Recognition of a bacterial FMN-binding protein by a helical minibinder

The target was a bacterial FMN-binding protein related to pyridoxamine 5'-phosphate oxidase.

Target sequence: MLNEKLLEILSHEVDSAVTIVSEGENGPHLVNTWNSYIQVVEENKLLIPAAGFIKTEKNLLKNNKLRLSICNRNVDGYRGQGTGVIVEGTGEIIKSGEYFDFMKEKFDWARAILVVNIDVAKQTF

The starting design was a minibinder of 86 residues: SSFLEEAKKKAASVILEMLKEDPEGLDDQFSYIDLQKKVKDIVEEVLGGGGSEEEKKKLEKALLDWLDEVASKEDEEIIKILKSYQ

The target site comprised strand residues H29, V31, N32, T33, W34, P49, A50 and R111, loop residues A51, G52, F53 and W109, and helical residues Y37, I54, K55 and K58. The binder met it with its second helix, the preceding loop, and a stretch from the third helix into the fourth. All structures and outcomes here were computed rather than measured, and real binding may differ. Each trial was made on, and compared with, the best design so far, called the incumbent.

1. Y to L at position 32, with D to E at position 68, left predicted binding about unchanged. In the second helix, leucine kept the tyrosine's packing against target A51 and G52 but no longer reached R111. In the third helix, the longer glutamate formed salt bridges with target K95 and R111. Gain and loss may have cancelled, and the starting design remained the incumbent.

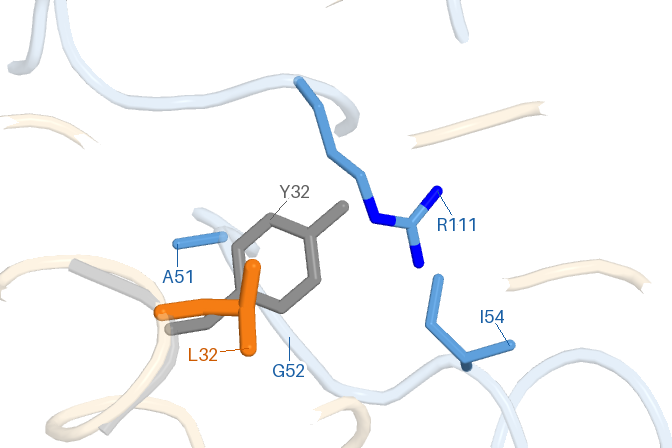
Y to L at position 32 beside target A51, G52, I54 and R111, with the old side chain gray, the new one orange and the target's residues blue. The close-ups each come from a single predicted structure, whose polar contacts are dashed; the discussion ignores those that don't recur across predictions.

2. F to E at position 30 was predicted to improve binding. The phenylalanine, in the second helix, had lain against target N32, T33 and W34, whereas glutamate hydrogen-bonded to W34 and Y37. Both of these aromatic residues carry hydrogen-bond donors, so an acceptor probably suited them better than a nonpolar ring. Binder Q29 also shifted from target A50 toward Y37. This design became the incumbent.

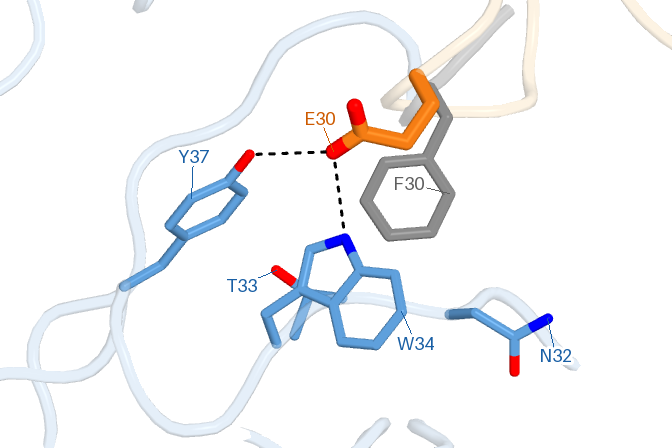
F to E at position 30, with target N32, T33, W34 and Y37.

3. D to N at position 68 and A to G at position 71 together ranked lower. These third-helix residues had packed against target R111 and I54 respectively, and their replacements only grazed the surface. Binder K73 also lost its backbone hydrogen bond to target K58. Removing a charge near arginine or loosening the helix with glycine could have been responsible. Neither mutation was kept.

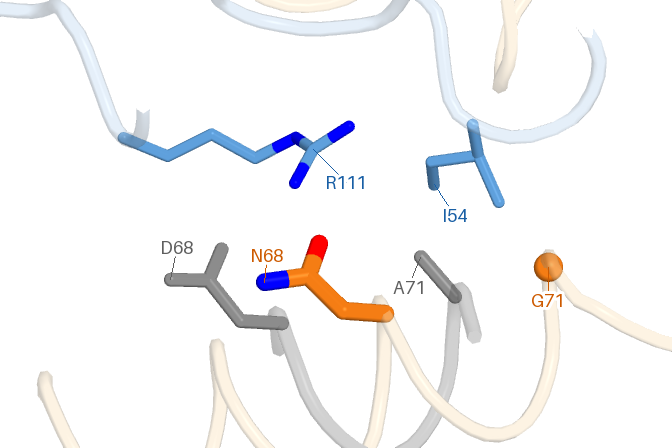
D to N at position 68 and A to G at position 71, with target I54 and R111.

4. With D to I at position 27 and Q to R at position 29, the design was predicted to bind far worse. Binder D27, in the loop, had hydrogen-bonded to target H29 and the backbone from F53 to K55. Binder Q29, in the second helix, had bonded to target T33 and the P49 backbone while packing against Y37, A51, F53 and W109. The variant could not be placed reliably on the target, so its contacts offered no explanation, and it was discarded.

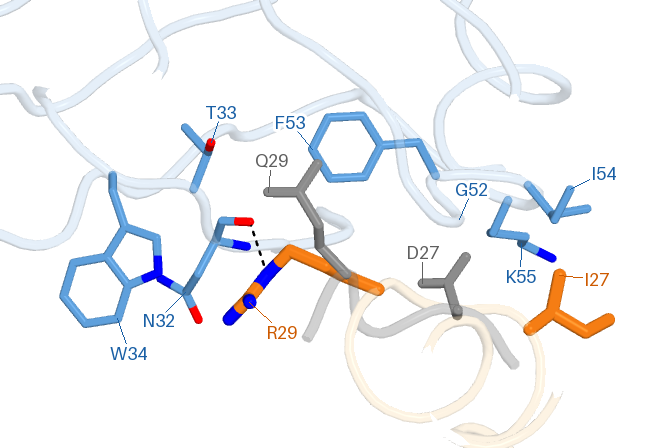
D to I at position 27 and Q to R at position 29, with target N32, T33, W34 and G52 to K55.

5. L to A at position 4 and G to K at position 48 made no appreciable difference to predicted binding. Neither position, one in the first helix and one in a loop, held a lasting contact with the target before or after. The incumbent stayed.

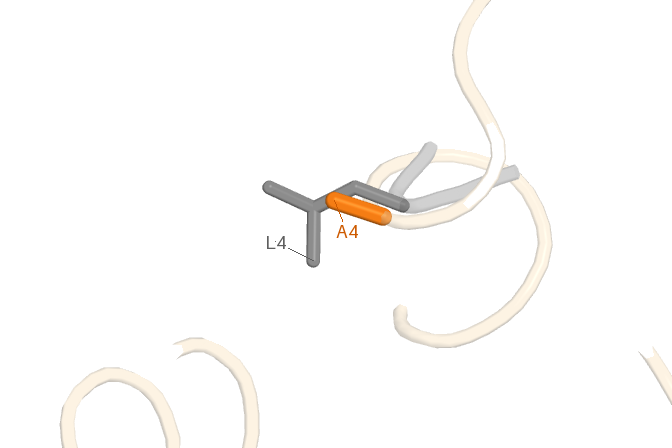
L to A at position 4, with no target residue near enough to be drawn.

6. D to N at position 27, with L to I at position 63, was expected to enhance affinity. The neutral asparagine kept the loop's hydrogen bonds to the backbone of target F53 and K55, lost the one to I54, and rested against H29 instead of bonding to it. Binder E24 traded its salt bridge with target K55 for a hydrogen bond to H29, Y32 gained packing on target I54, and A71 replaced S72 as a backbone partner of target K58. Position 63, in the third helix, stayed clear of the target. The loop change was thus the likelier cause, although it was not isolated. Both mutations entered the new incumbent.

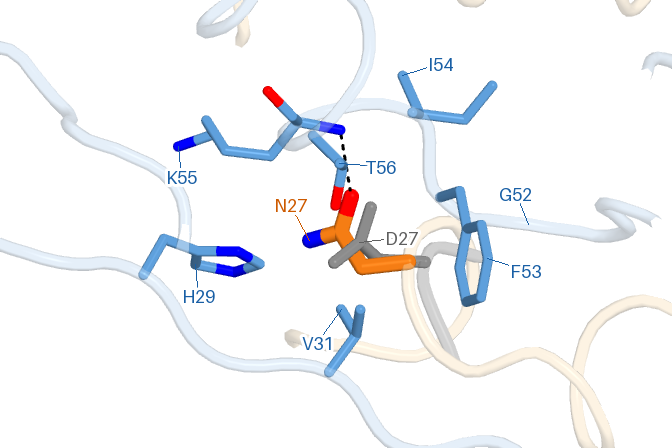
D to N at position 27, with target H29, V31 and G52 to T56.

7. Q to R at position 29, on its own, ranked lower. Arginine hydrogen-bonded to target Y37 and still packed on A51 and W109, but gave up the glutamine's bonds to T33 and the P49 backbone. Binder E30 also lost its bond to target Y37. The long cationic side chain apparently could not stand in for the amide, and Q29 was retained.

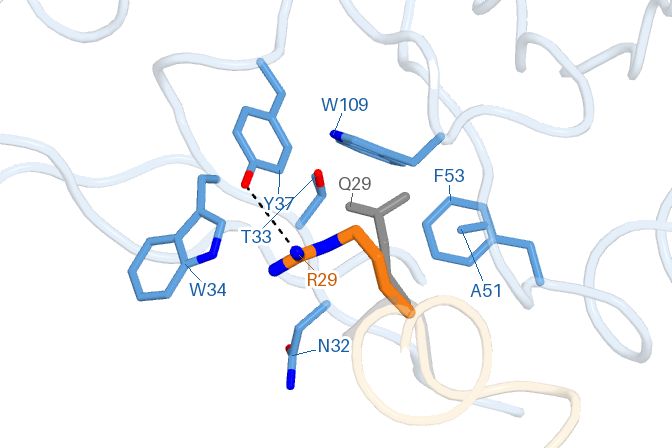
Q to R at position 29, with target T33, Y37, A51, F53 and W109 among the residues drawn.

8. Q to A at position 29, combined with Y to H at position 32, was predicted to impair binding severely. Alanine, with no polar group, touched only target A51. Histidine kept the tyrosine's contact with A51 and G52 but fell short of I54 and R111. Shrinking both side chains probably left the interface underfilled, and the pair was rejected.

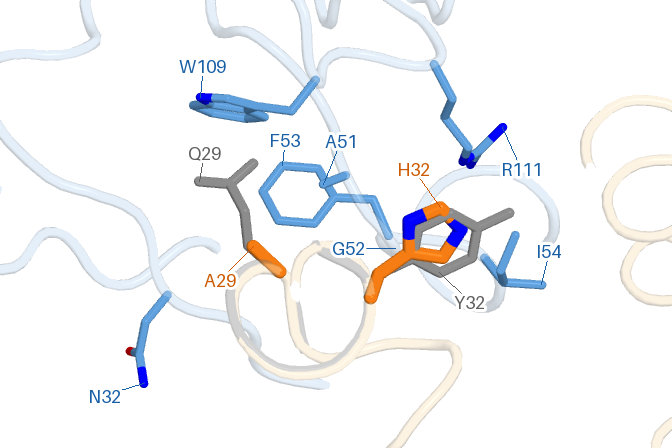
Q to A at position 29 and Y to H at position 32, with target A51 to I54, W109 and R111.

9. After Q to K at position 29 and E to D at position 30, predicted binding was greatly reduced. Lysine lay against target Y37 and A51 without the glutamine's hydrogen bonds. Aspartate, a methylene shorter than glutamate, lost the bond to Y37, suggesting that reach mattered as well as charge. The blame could not be apportioned, and neither mutation was carried forward.

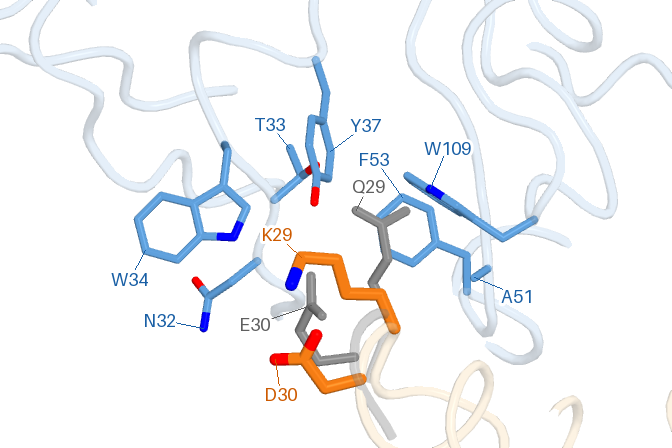
Q to K at position 29 and E to D at position 30, with target T33, W34, Y37 and their neighbors.

10. N to D at position 27, with Y to W at position 32, ranked far lower. Aspartate regained its hydrogen bonds to target H29 and the I54 backbone, and binder E24 swung back to target K55. Tryptophan touched the same residues as tyrosine, while binder I33 lost contact with target A51. The contacts did not account for so large a drop, though the bulkier ring may have compounded the reversal at position 27. The incumbent stood.

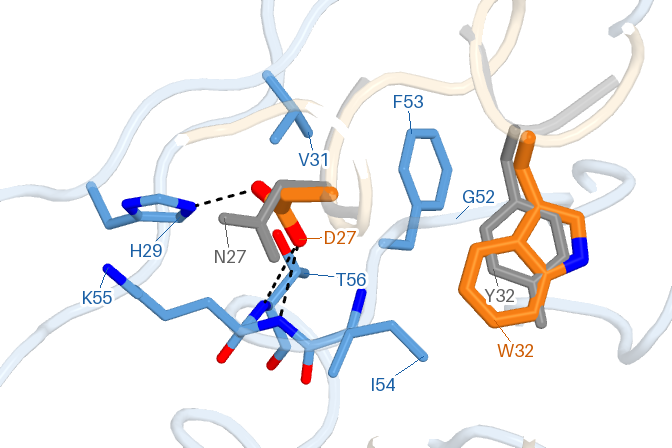
N to D at position 27 and Y to W at position 32, with target H29, V31 and G52 to T56.

11. I to V at position 33 and D to E at position 75 left the ranking essentially level. Valine, in the second helix, still packed on target W109 but not on A51. Glutamate, in the fourth helix, lost the aspartate's salt bridge to target K55. Both lost contacts therefore seemed dispensable, but the mutations were not adopted.

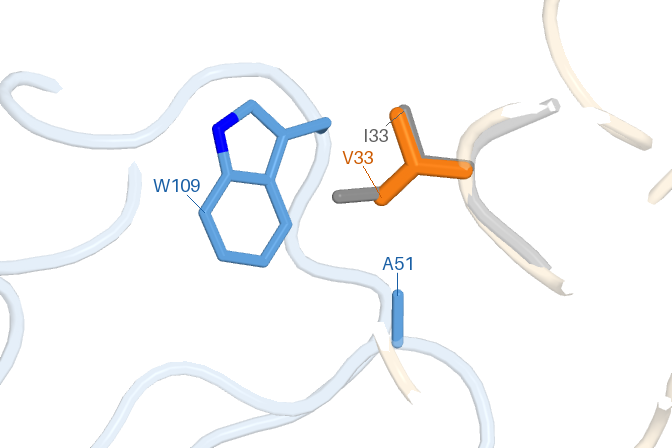
I to V at position 33, with target A51 and W109.

12. E to K at position 24 was expected to reduce affinity. The loop glutamate had hydrogen-bonded to target H29, whereas lysine found no stable partner. Binder Y32 also left target I54, and D75 parted from target K55. A positive charge was plausibly ill suited to the neighborhood of H29 and K55, and E24 was kept.

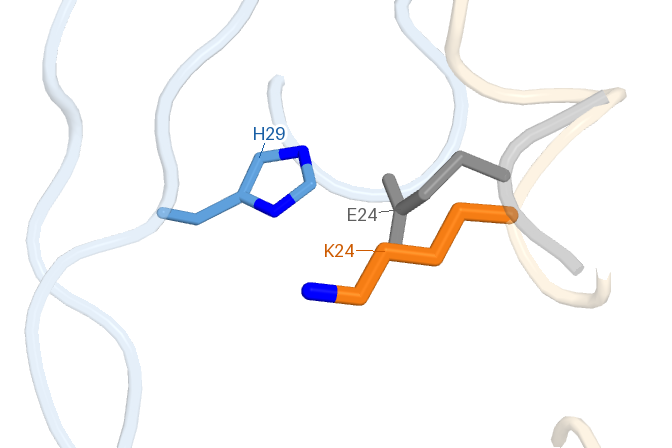
E to K at position 24, with target H29.

13. The design carrying Q to E at position 29 and D to E at position 68 was predicted to bind worse. Binder E29 bonded to the backbone of target A51 and G52 instead of to T33 and P49. Lacking the amide's NH2, it could not donate a hydrogen bond to a backbone carbonyl. Binder E68 formed salt bridges with target K95 and R111 but approached the like-charged E57. Either mutation may have contributed, and both were dropped.

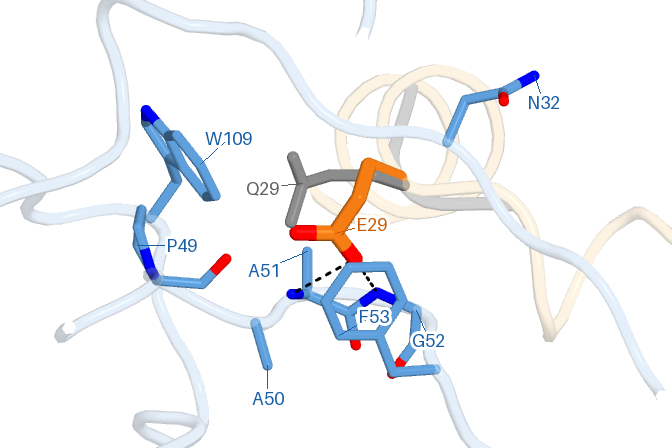
Q to E at position 29, with target N32, P49 to F53 and W109.

14. Q to H at position 29 was predicted to impair binding. The ring packed on target Y37 and W109 but made none of the glutamine's hydrogen bonds, perhaps being too rigid to align with their partners. Binder E30 lost its bond to target Y37, and the incumbent was unchanged.

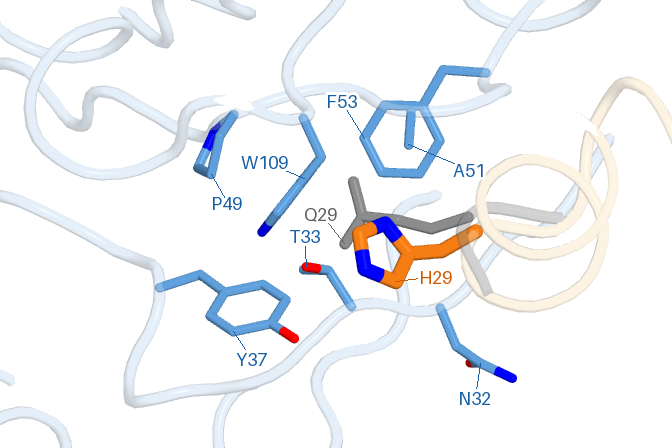
Q to H at position 29, with target T33, Y37, P49, A51, F53 and W109.

15. With E to R at position 74, predicted binding was about the same. This loop glutamate had only brushed target K58, and arginine made no persistent contact, so the position seemed too peripheral for its charge to matter. The mutation was not kept.

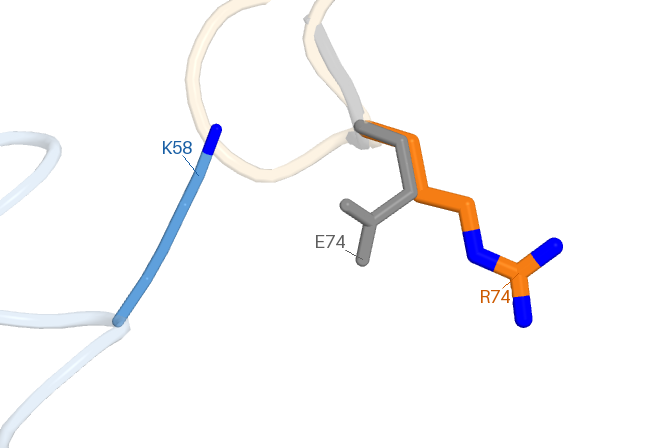
E to R at position 74, with target K58.

16. N to F at position 27 and A to Y at position 71 were together expected to reduce affinity sharply. Phenylalanine kept the main-chain bond to target F53 and packed on I54, but lost the asparagine's contacts with H29 and K55. Binder E24 also let go of target H29. Tyrosine preserved the alanine's contacts with target I54 and K58, which pointed toward position 27 without proving it responsible. Both mutations were discarded.

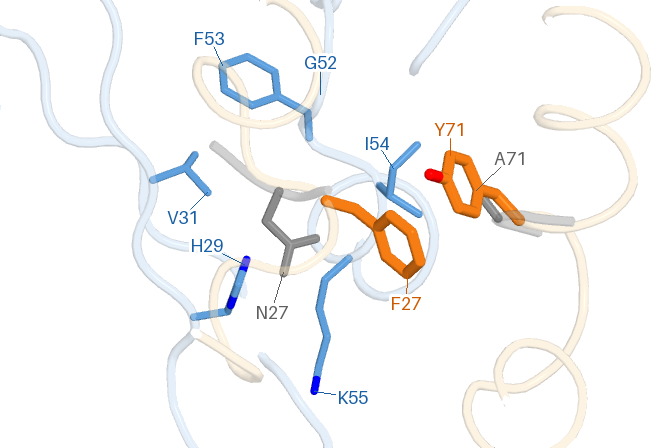
N to F at position 27 and A to Y at position 71, with target H29, V31 and G52 to K55.

17. Q to N at position 29 ranked lower. The shorter amide hydrogen-bonded to the backbone of target P49, A51 and G52 and packed on F53, but no longer reached T33, Y37 or W109. The amide group alone was evidently insufficient without glutamine's length, and Q29 stayed.

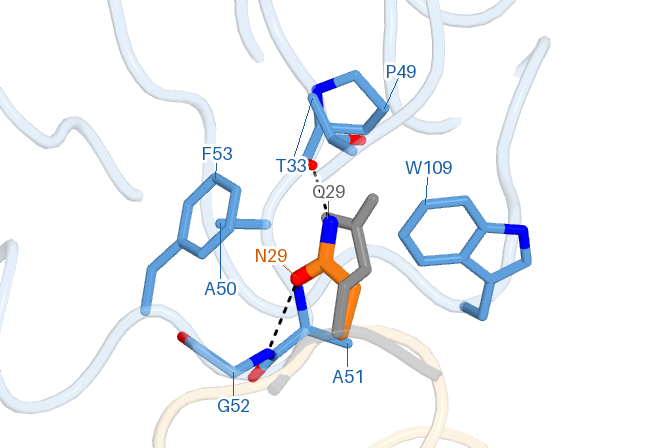
Q to N at position 29, with target T33, P49 to F53 and W109.

18. For Q to S at position 29, predicted binding was reduced. Serine packed on target A51 and bonded to its backbone, abandoning the glutamine's other partners, and binder E30 lost target Y37. The small hydroxyl side chain presumably could not span the site, and it was not adopted.

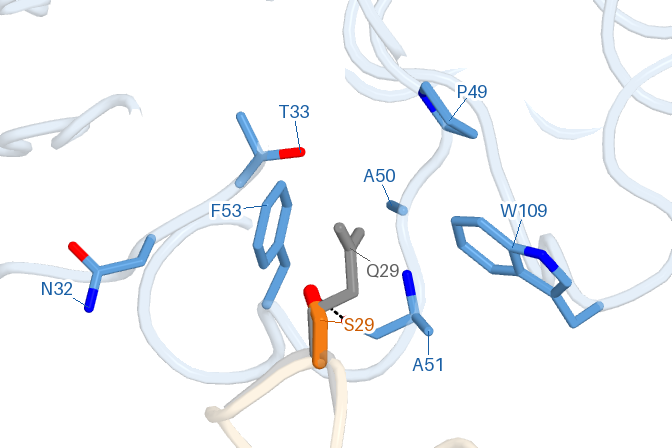
Q to S at position 29, with target T33, P49, A50, A51, F53 and W109.

19. L to F at position 26, with K to W at position 73, was predicted to bind worse. Both positions lay in loops. Phenylalanine packed on target I54, which leucine had only skimmed, and tryptophan kept the lysine's backbone bond to target K58. However, binder Y32 lost target I54, E24 lost target H29, and A71 lost its bond to target K58. The added bulk may have displaced these neighbors, and the pair was rejected.

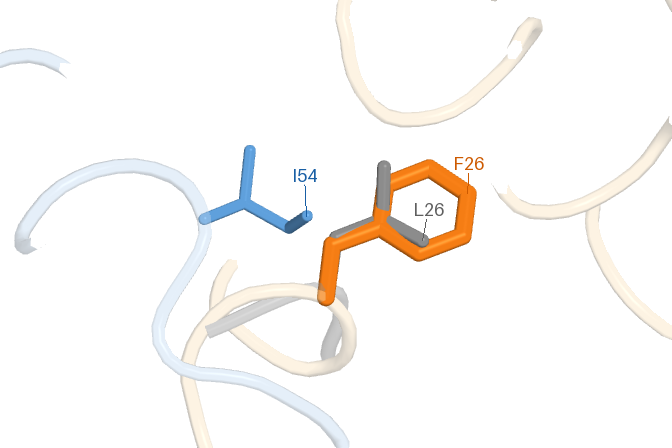
L to F at position 26, with target I54.

The best design overall came from trial 6. It carried F to E at position 30, D to N at position 27 and L to I at position 63. It ranked far higher than the start, and its interface was predicted with confidence.

Final sequence: SSFLEEAKKKAASVILEMLKEDPEGLNDQESYIDLQKKVKDIVEEVLGGGGSEEEKKKLEKAILDWLDEVASKEDEEIIKILKSYQ

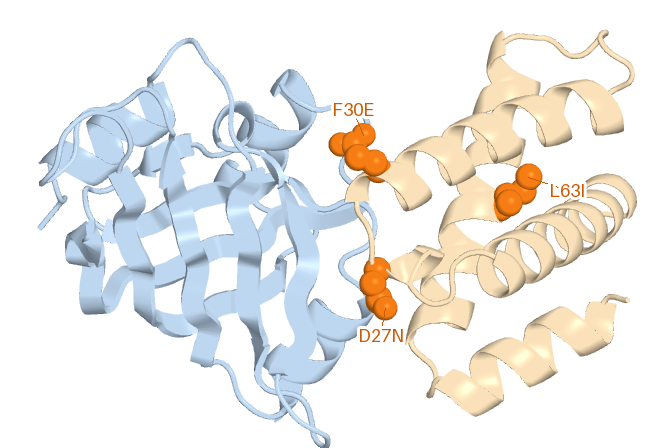
The final complex, with the target pale blue, the binder pale orange and the side chains that differ from the start as orange spheres.

The predictions favored a binder centered on glutamine at position 29, whose length and neutral amide linked target T33 to the P49 backbone amid Y37, A51, F53 and W109. Every replacement with a reliable pose lost the T33 bond and ranked lower. Beside it, they favored glutamate at position 30, able to reach target Y37. In the loop, the preferred arrangement was a small polar residue at position 27, best asparagine, against the backbone from target F53 to K55, with glutamate at position 24 facing target H29.

Supporting these, binder Y32 covered target A51, G52, I54 and R111, an aliphatic residue at position 33 met target W109, and the backbone at positions 71 and 73 held target K58. Extra salt bridges from position 68 never accompanied a better ranking. The predictions argued against replacing Q29 or putting lysine at position 24. On the less direct evidence of paired mutations, they also disfavored hydrophobic residues at position 27, a shorter acid at position 30, and added aromatic bulk around target I54.